# Nanobody substitutions against bacterial 4a-hydroxytetrahydrobiopterin dehydratase

Our target was bacterial 4a-hydroxytetrahydrobiopterin dehydratase: MPNRLTEAQIHQHMRNLPGWTTDGQSLFYVQTFEDFVDAIAFVNQLIEPAEELGHHPDITIQYNRVSLQLTTHDAQGLTHLDFQLAHKILQL

Our starting nanobody, numbered sequentially like the target, was: QVQLQESGGGLVQAGGSLRLSCVASGRDISDYPMVWFRQAPGKERKFVAAIGKRNKLYAESVKGRFTISRDNAKNTVHLQMNSLKPEDTAVYYCHSTDDDGEEEYWGKGTQVTVSS

Here is the predicted structure of the unmutated complex.
């Protein structure tokens, strides 16, 4: 069971996570693409890192806008798994 | 040992353009996200642009004006900055991390000064 991160740990990790924001409980990422095809292509790219880690984002698609939310439900907050997945998503 | 070296900064009038380069050694940049940050005097470093394998991400303040790209054969990332404004004045840093974001690598920075 991954351990919930402290506020200080979260702050430190956020410094290296451009494009993501946090409320201390979840990580949020929003990107608007040129069209629906590009938005869906990005969502499909999420499959591999999410499956490799066994950790999955909440995904919302509004035409060309994709919103991601990461949290660790079992920890009722953020863990290293959330940040690991966020970093893998930046590598896409 | 990973090393990042920026170049291409300078003094430019508002509305002008600059092209920054970041040469990496000690790792193949094609396998890692590469990021530009900037830091104005007395302020925290702020995100500018990032490039992954297929995707690019920009801060809202630079969308449409800046373009990030890379040349994997030269292990180099570029930031093309057009329509420069005085608020773009900052030291620009090239940044990368290891796979899980725990190790940070920063260049020494290159100064960009935009005069009105």
């Amino acid at each position: 069971m991954p351990n919930r991160l402290t506020e200080a740990q979260i702050h430190q990790h956020m410094r290296n996570l451009p494009g993501w924001t946090t409320d201390g409980q979840s990580l949020f990422y929003v990107q608007t693409f040129e069209d629906f095809v590009d938005a869906i292509a990005f969502v499909n790219q999420l499959i591999e890192p999410a499956e490799e880690l066994g950790h999955h984002p909440d995904i919302t698609i509004q035409y060309n806008r994709v919103s991601l939310q990461l949290t660790t439900h079992d920890a009722q907050g953020l863990t290293h798994l959330d940040f690991q997945l966020a970093h893998k998503i930046l590598q896409l | 040992q990973v090393q990042l070296q920026e170049s291409g900064g300078g003094l430019v009038q508002a509305g002008g353009s600059l092209r920054l380069s970041c040469v990496a050694s000690g790792r193949d940049i094609s396998d890692y996200p590469m990021v530009w940050f900037r830091q104005a005097p007395g302020k925290e470093r702020k995100f500018v642009a990032a490039i992954g394998k297929r995707n690019k991400l920009y801060a809202e303040s630079v969308k449409g004006r800046f373009t990030i790209s890379r040349d994997n054969a030269k292990n180099t990332v570029h930031l093309q900055m057009n329509s420069l404004k005085p608020e773009d004045t900052a030291v620009y840093y090239c940044h990368s991390t290891d796979d899980d974001g725990e190790e940070e690598y920063w260049g020494k920075g290159t100064q960009v000064t935009v005069s009105s």

Nothing was measured in a lab; every structure and every effect was a computed prediction.

## 1. G52R + T97N + E104V

Let's begin with three binder positions. G52 grazed target L90, Q91 and L92, T97 grazed target N16 and H87, and E104 hydrogen-bonded to N16. Predicted binding was far weaker than for the starting design, which remained our reference. No reliable pose emerged. Arginine may have been too large for the glycine's place, although any of the substitutions could have contributed.

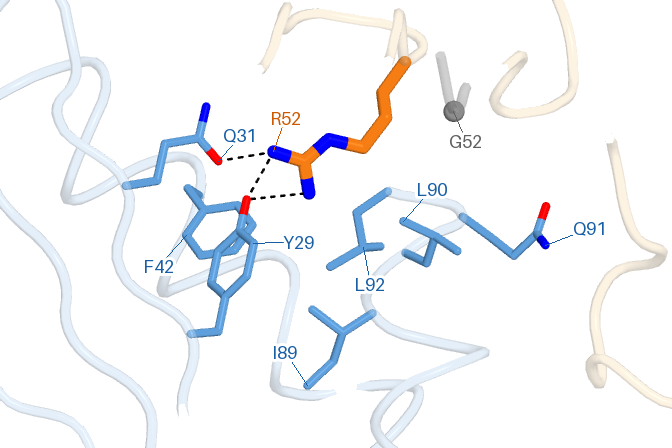
G52R near target L90, Q91 and L92, with the old side chain gray, the new one orange and target residues blue. The close-ups each come from a single predicted structure, whose polar contacts are dashed; only those that persist from model to model count as bonds in the text.

## 2. N55D + K56F

In CDR2, N55 hydrogen-bonded to the backbone of target L92, and K56's backbone bonded to target Q31. This pair was predicted to impair binding severely, and the complex could not be modelled confidently. Perhaps aspartate was unwelcome near L92, where the target chain ends in a carboxylate.

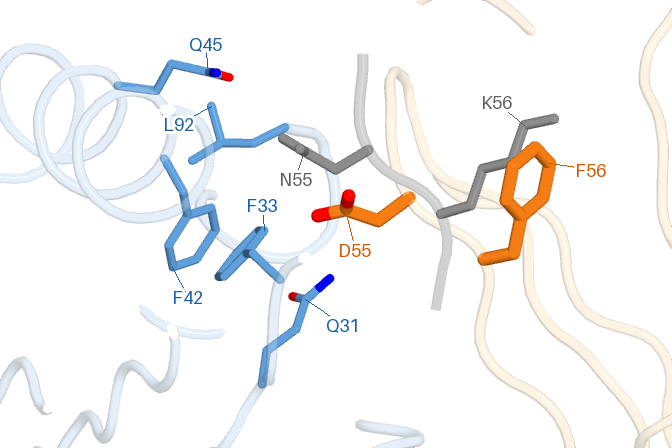
N55D + K56F near target Q31, F42 and L92.

## 3. P33R + D100Y

P33 in CDR1 rested on target L90 and Q91, while D100 in CDR3 skimmed target Q84 and H87. Predicted binding hardly moved, so the reference stayed. Yet R33 added a backbone hydrogen bond with Q91, and Y100 packed against target L53, Q84 and K88. Extra contacts, you see, need not bring a gain.

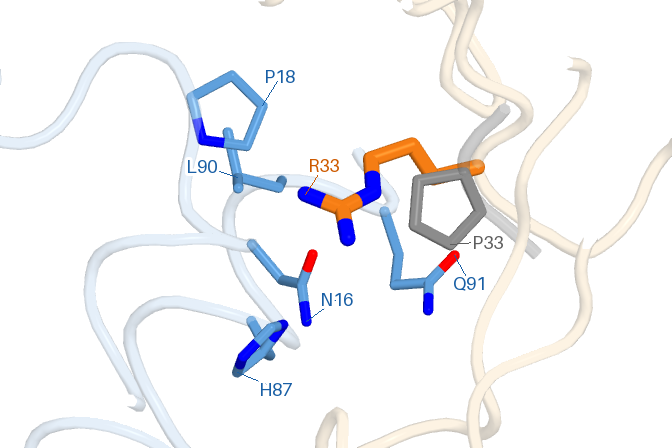
P33R near target L90 and Q91.

## 4. K53R + R54E

Both CDR2 residues paired backbone to backbone with the target, K53 with Q91 and L92, and R54 with L92. Predicted binding was stronger, and this candidate became the reference. Those bonds persisted, while binder N55 gained contacts with target Y29 and F42, and binder T97 bonded to target H87. The benefit may therefore have come from how the loops settled.

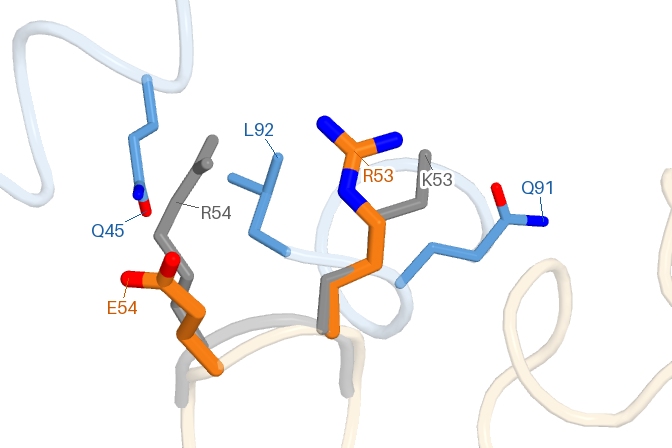
K53R + R54E near target Q45, Q91 and L92.

## 5. V35I + N55P + D99K

Binder V35 lay against target P18, N55 bonded to target Y29, Q31 and L92, and D99 brushed target H87 and Q91. Here predicted binding fell sharply, leaving no dependable pose to inspect. Proline could have distorted CDR2, and lysine could have been repelled by target K88.

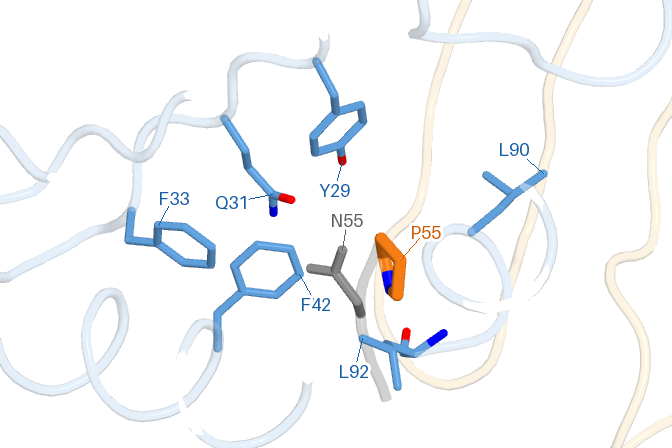
N55P near target Y29, Q31 and L92.

## 6. L57V + G101P

L57 in CDR2 leaned on target Y29, and the backbone of G101 in CDR3 bonded to target N16. The candidate was predicted to bind more weakly. V57 still reached Y29, but P101 traded its bond for packing against target H13, and binder T97 and E104 lost hydrogen bonds too. A stiffer CDR3 or a shorter side chain at 57 may have been responsible.

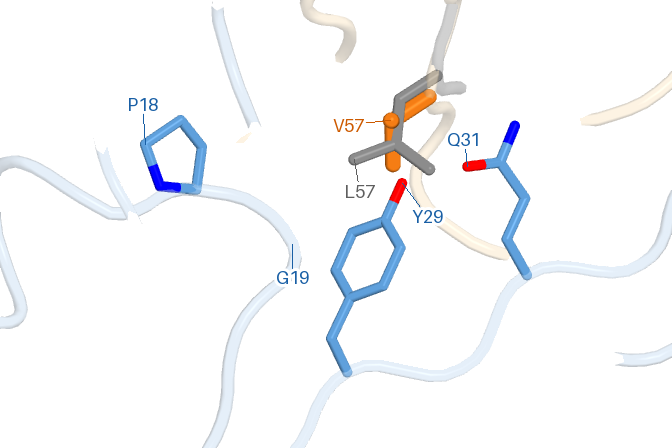
L57V near target P18, G19 and Y29.

## 7. P33L + E54R + E102L

Binder P33 sat against target L90 and Q91, E54 paired with the backbone of target L92, and E102 grazed target H13 and H80. Together the substitutions were predicted to improve binding, and all were carried forward. L33 packed against L90, the restored R54 kept the backbone bond, and binder N55 shifted toward target Q45 and L92. Leucine plausibly suited the nonpolar L90, but we can't divide the credit. L102 only brushed H13.

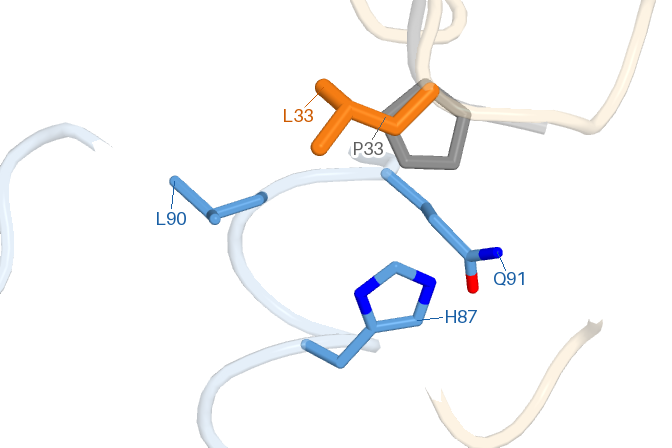
P33L near target H87, L90 and Q91.

## 8. Y32L + L33Y

In CDR1, Y32 just reached target Q91, and L33 contacted target L90. Predicted binding weakened. L32 made no lasting contact, while Y33 spread across target P18, L90 and Q91, and binder N55 swung back toward target Y29 and Q31. The rigid ring may have nudged the neighboring loop.

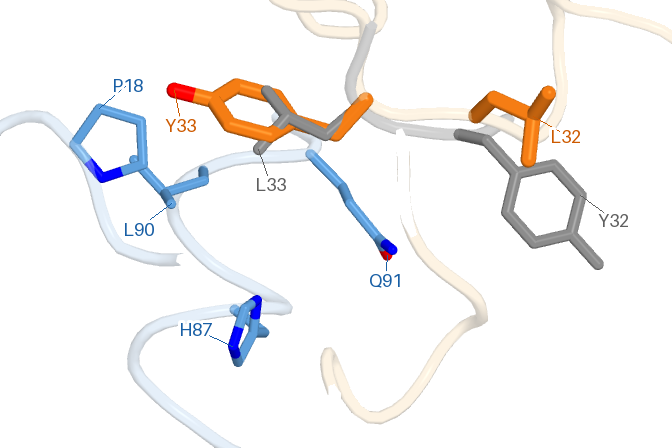
Y32L + L33Y near target P18, L90 and Q91.

## 9. G52D + D99Y

Both binder residues made only glancing contacts, G52 with target L90 through L92 and D99 with target H87 and Q91. The prediction was for much weaker binding, with no trustworthy pose. As in the first candidate, position 52 may have had no room for a side chain, although D99Y was an equal suspect.

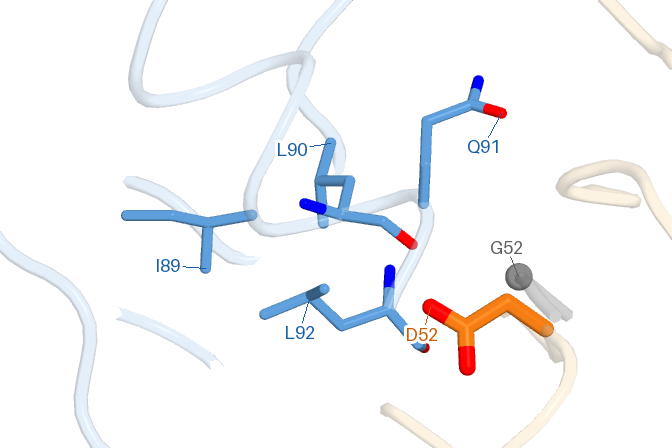
G52D near target L90, Q91 and L92.

## 10. L57N + D100T + E104G

Binder L57 rested on target Y29, D100 skimmed target Q84 and H87, and E104 lay against target N16. These substitutions were predicted to impair binding. N57 kept its packing and even hydrogen-bonded to Y29, but T100 and G104 had no stable contacts. Uncovering N16, or making position 57 polar, probably cost more than that bond returned.

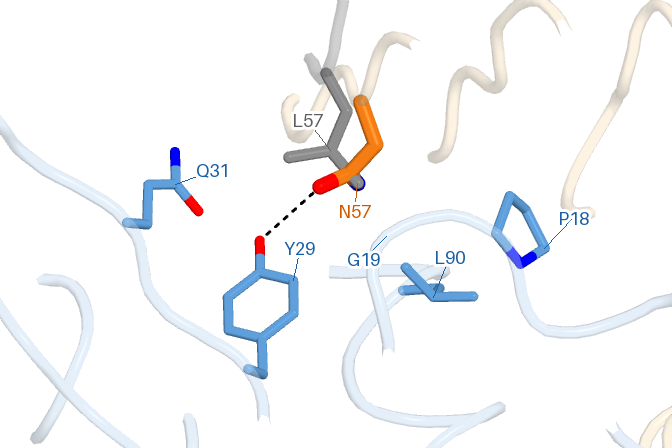
L57N near target P18, Y29 and Q31.

## 11. G101T + E104L

Both CDR3 residues met target N16, G101 through a backbone hydrogen bond and E104 by packing. Predicted binding strengthened, giving us a new reference. T101 let go of the target, while L104 stayed against N16.

Now look at the rest of that loop. Binder D99 and D100 formed salt bridges with target K88, and binder L102 nestled among target H13, H80, F83 and Q84. The pair seems to have helped by reseating CDR3.

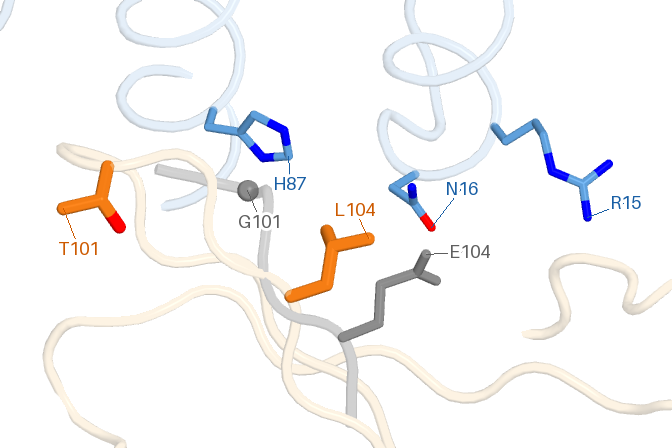
G101T + E104L near target R15, N16 and H87.

## 12. N55D + L57M

In this reference, binder N55 bonded to target Y29 and L92, while L57 lightly touched target P18, G19, Y29 and L90. Predicted binding came out weaker. M57 packed against P18, but D55 merely grazed target Q31, and binder R54 lost its backbone bond to L92. Again, a negative charge at 55 may have disturbed the pairing with the target's tail.

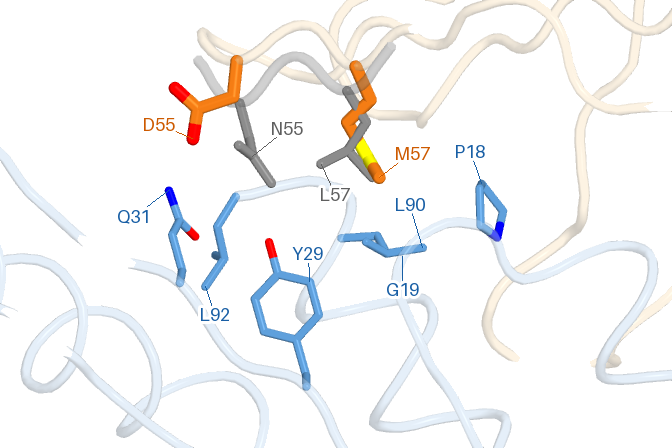
N55D + L57M near target P18, Y29 and L92.

## 13. R53N + L57P

Binder R53 paired with the backbone of target Q91 and lay along target L92; L57 skimmed the patch around target P18. The substitutions were predicted to impair binding. N53 bonded to Q91 but no longer covered L92, P57 lost contact, and binder N55 lost its backbone bond to L92. Asparagine was perhaps too short, or proline too restrictive.

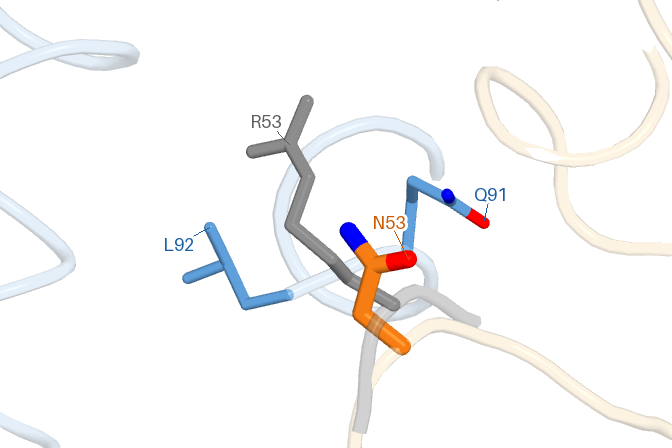
R53N near target Q91 and L92.

## 14. N55I + L57I

Binder N55 had its bonds to target Y29 and L92, and L57 its light contacts around target G19. Predicted binding was essentially unchanged, and the reference stood. I55 packed against target Q31 and L90, and I57 against G19. Nonpolar packing apparently made up for the missing hydrogen bonds.

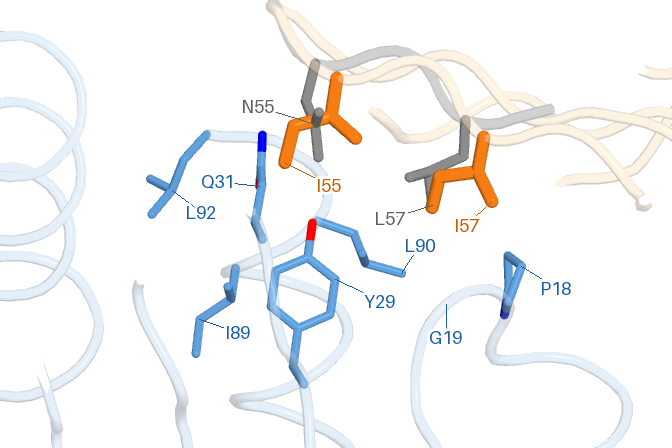
N55I + L57I near target G19, Q31 and L90.

## 15. D99S + D100N + L102N

In CDR3, both aspartates formed salt bridges with target K88, and L102 sat among target H13, H80, F83 and Q84. Predicted binding dropped steeply. S99 and N100 hydrogen-bonded to target Q91 and K88, respectively, but both salt bridges were gone and N102 had no steady partner. Losing charge pairing and nonpolar packing together was the likely cause.

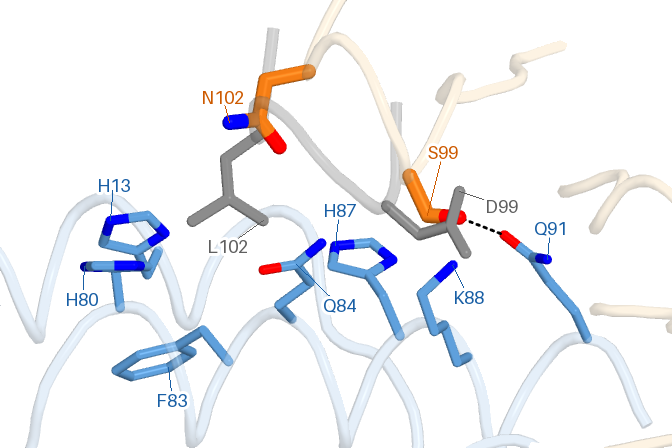
D99S + L102N near target H13, F83, H87 and K88.

## 16. Y32W + R53Y + L57T

Binder Y32 grazed target Q91, R53 engaged target Q91 and L92, and L57 brushed the patch around target Y29. This candidate's predicted binding was far weaker. W32 remained peripheral, Y53 kept the backbone bond but not the L92 packing, and T57 lost contact. Long aliphatic segments at 53 and 57 may have supported CDR2.

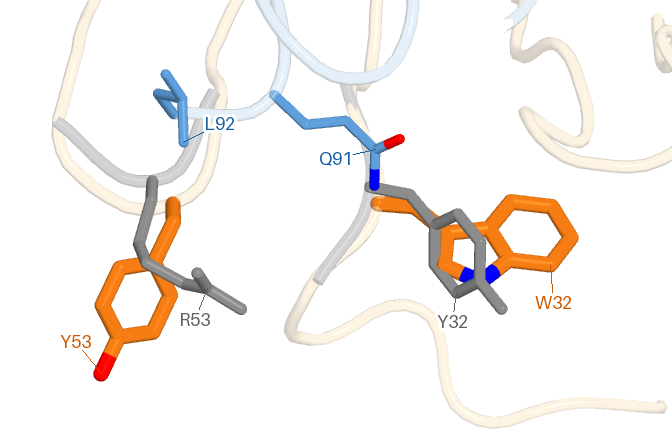
Y32W + R53Y near target Q91 and L92.

## 17. Y32F + L57G

Both binder residues touched lightly, Y32 at target Q91 and L57 around target P18 and Y29. The pair was predicted to impair binding greatly. F32 still grazed Q91, and G57 made no stable contact. Such small contact changes don't explain so large a loss; glycine may have loosened CDR2, or the tyrosine hydroxyl may have mattered.

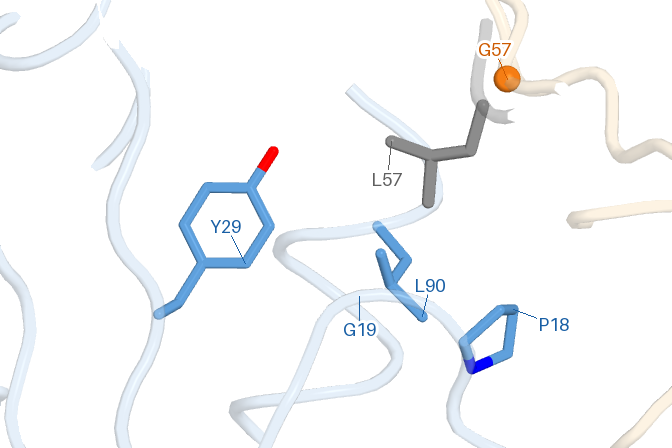
L57G near target P18, G19, Y29 and L90.

## 18. D31E + D100N

Binder D31 made a backbone hydrogen bond to target Q91, while D100 bonded to target Q84 and formed a salt bridge with K88. Predicted binding stayed about level, so neither substitution was kept. E31 only brushed Q91, and N100 hydrogen-bonded to both Q84 and K88. The charge at 100 thus looked dispensable, which points to D99S or L102N in candidate 15.

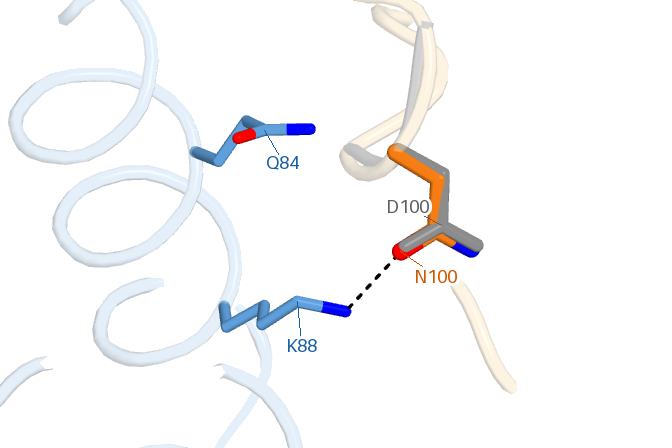
D100N near target Q84 and K88.

## What this target wants from a binder

Our best design was candidate 11, with far stronger predicted binding than the start. It carried P33L + K53R + G101T + E102L + E104L: QVQLQESGGGLVQAGGSLRLSCVASGRDISDYLMVWFRQAPGKERKFVAAIGRRNKLYAESVKGRFTISRDNAKNTVHLQMNSLKPEDTAVYYCHSTDDDTLELYWGKGTQVTVSS

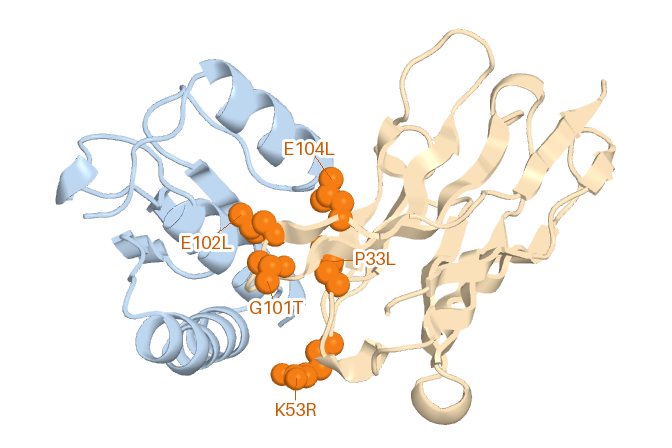
The whole final complex, with the target pale blue, the binder pale orange and side chains that differ from the start as orange spheres.

So what did the predictions favor? First, they favored backbone pairing of binder positions 53 to 55 with target Q91 and L92. Arginine suited 53, position 54 accepted either charge, and 55 accepted asparagine or isoleucine. Nearby, the best design set leucine at 33 against target L90 and framework F47 against target P18, and either leucine or isoleucine served at 57.

Second, they favored a CDR3 with aspartate at 99 beside target K88, aspartate or asparagine at 100, leucine at 102 against the patch around target F83, and leucine at 104 against target N16.

Because substitutions always came in groups, these preferences remain inferences. With that caution, the predictions favored keeping binder Y32 and G52, and avoiding aspartate or proline at 55, small or polar residues at 57, and the combined loss of the charge at 99 and the leucine at 102.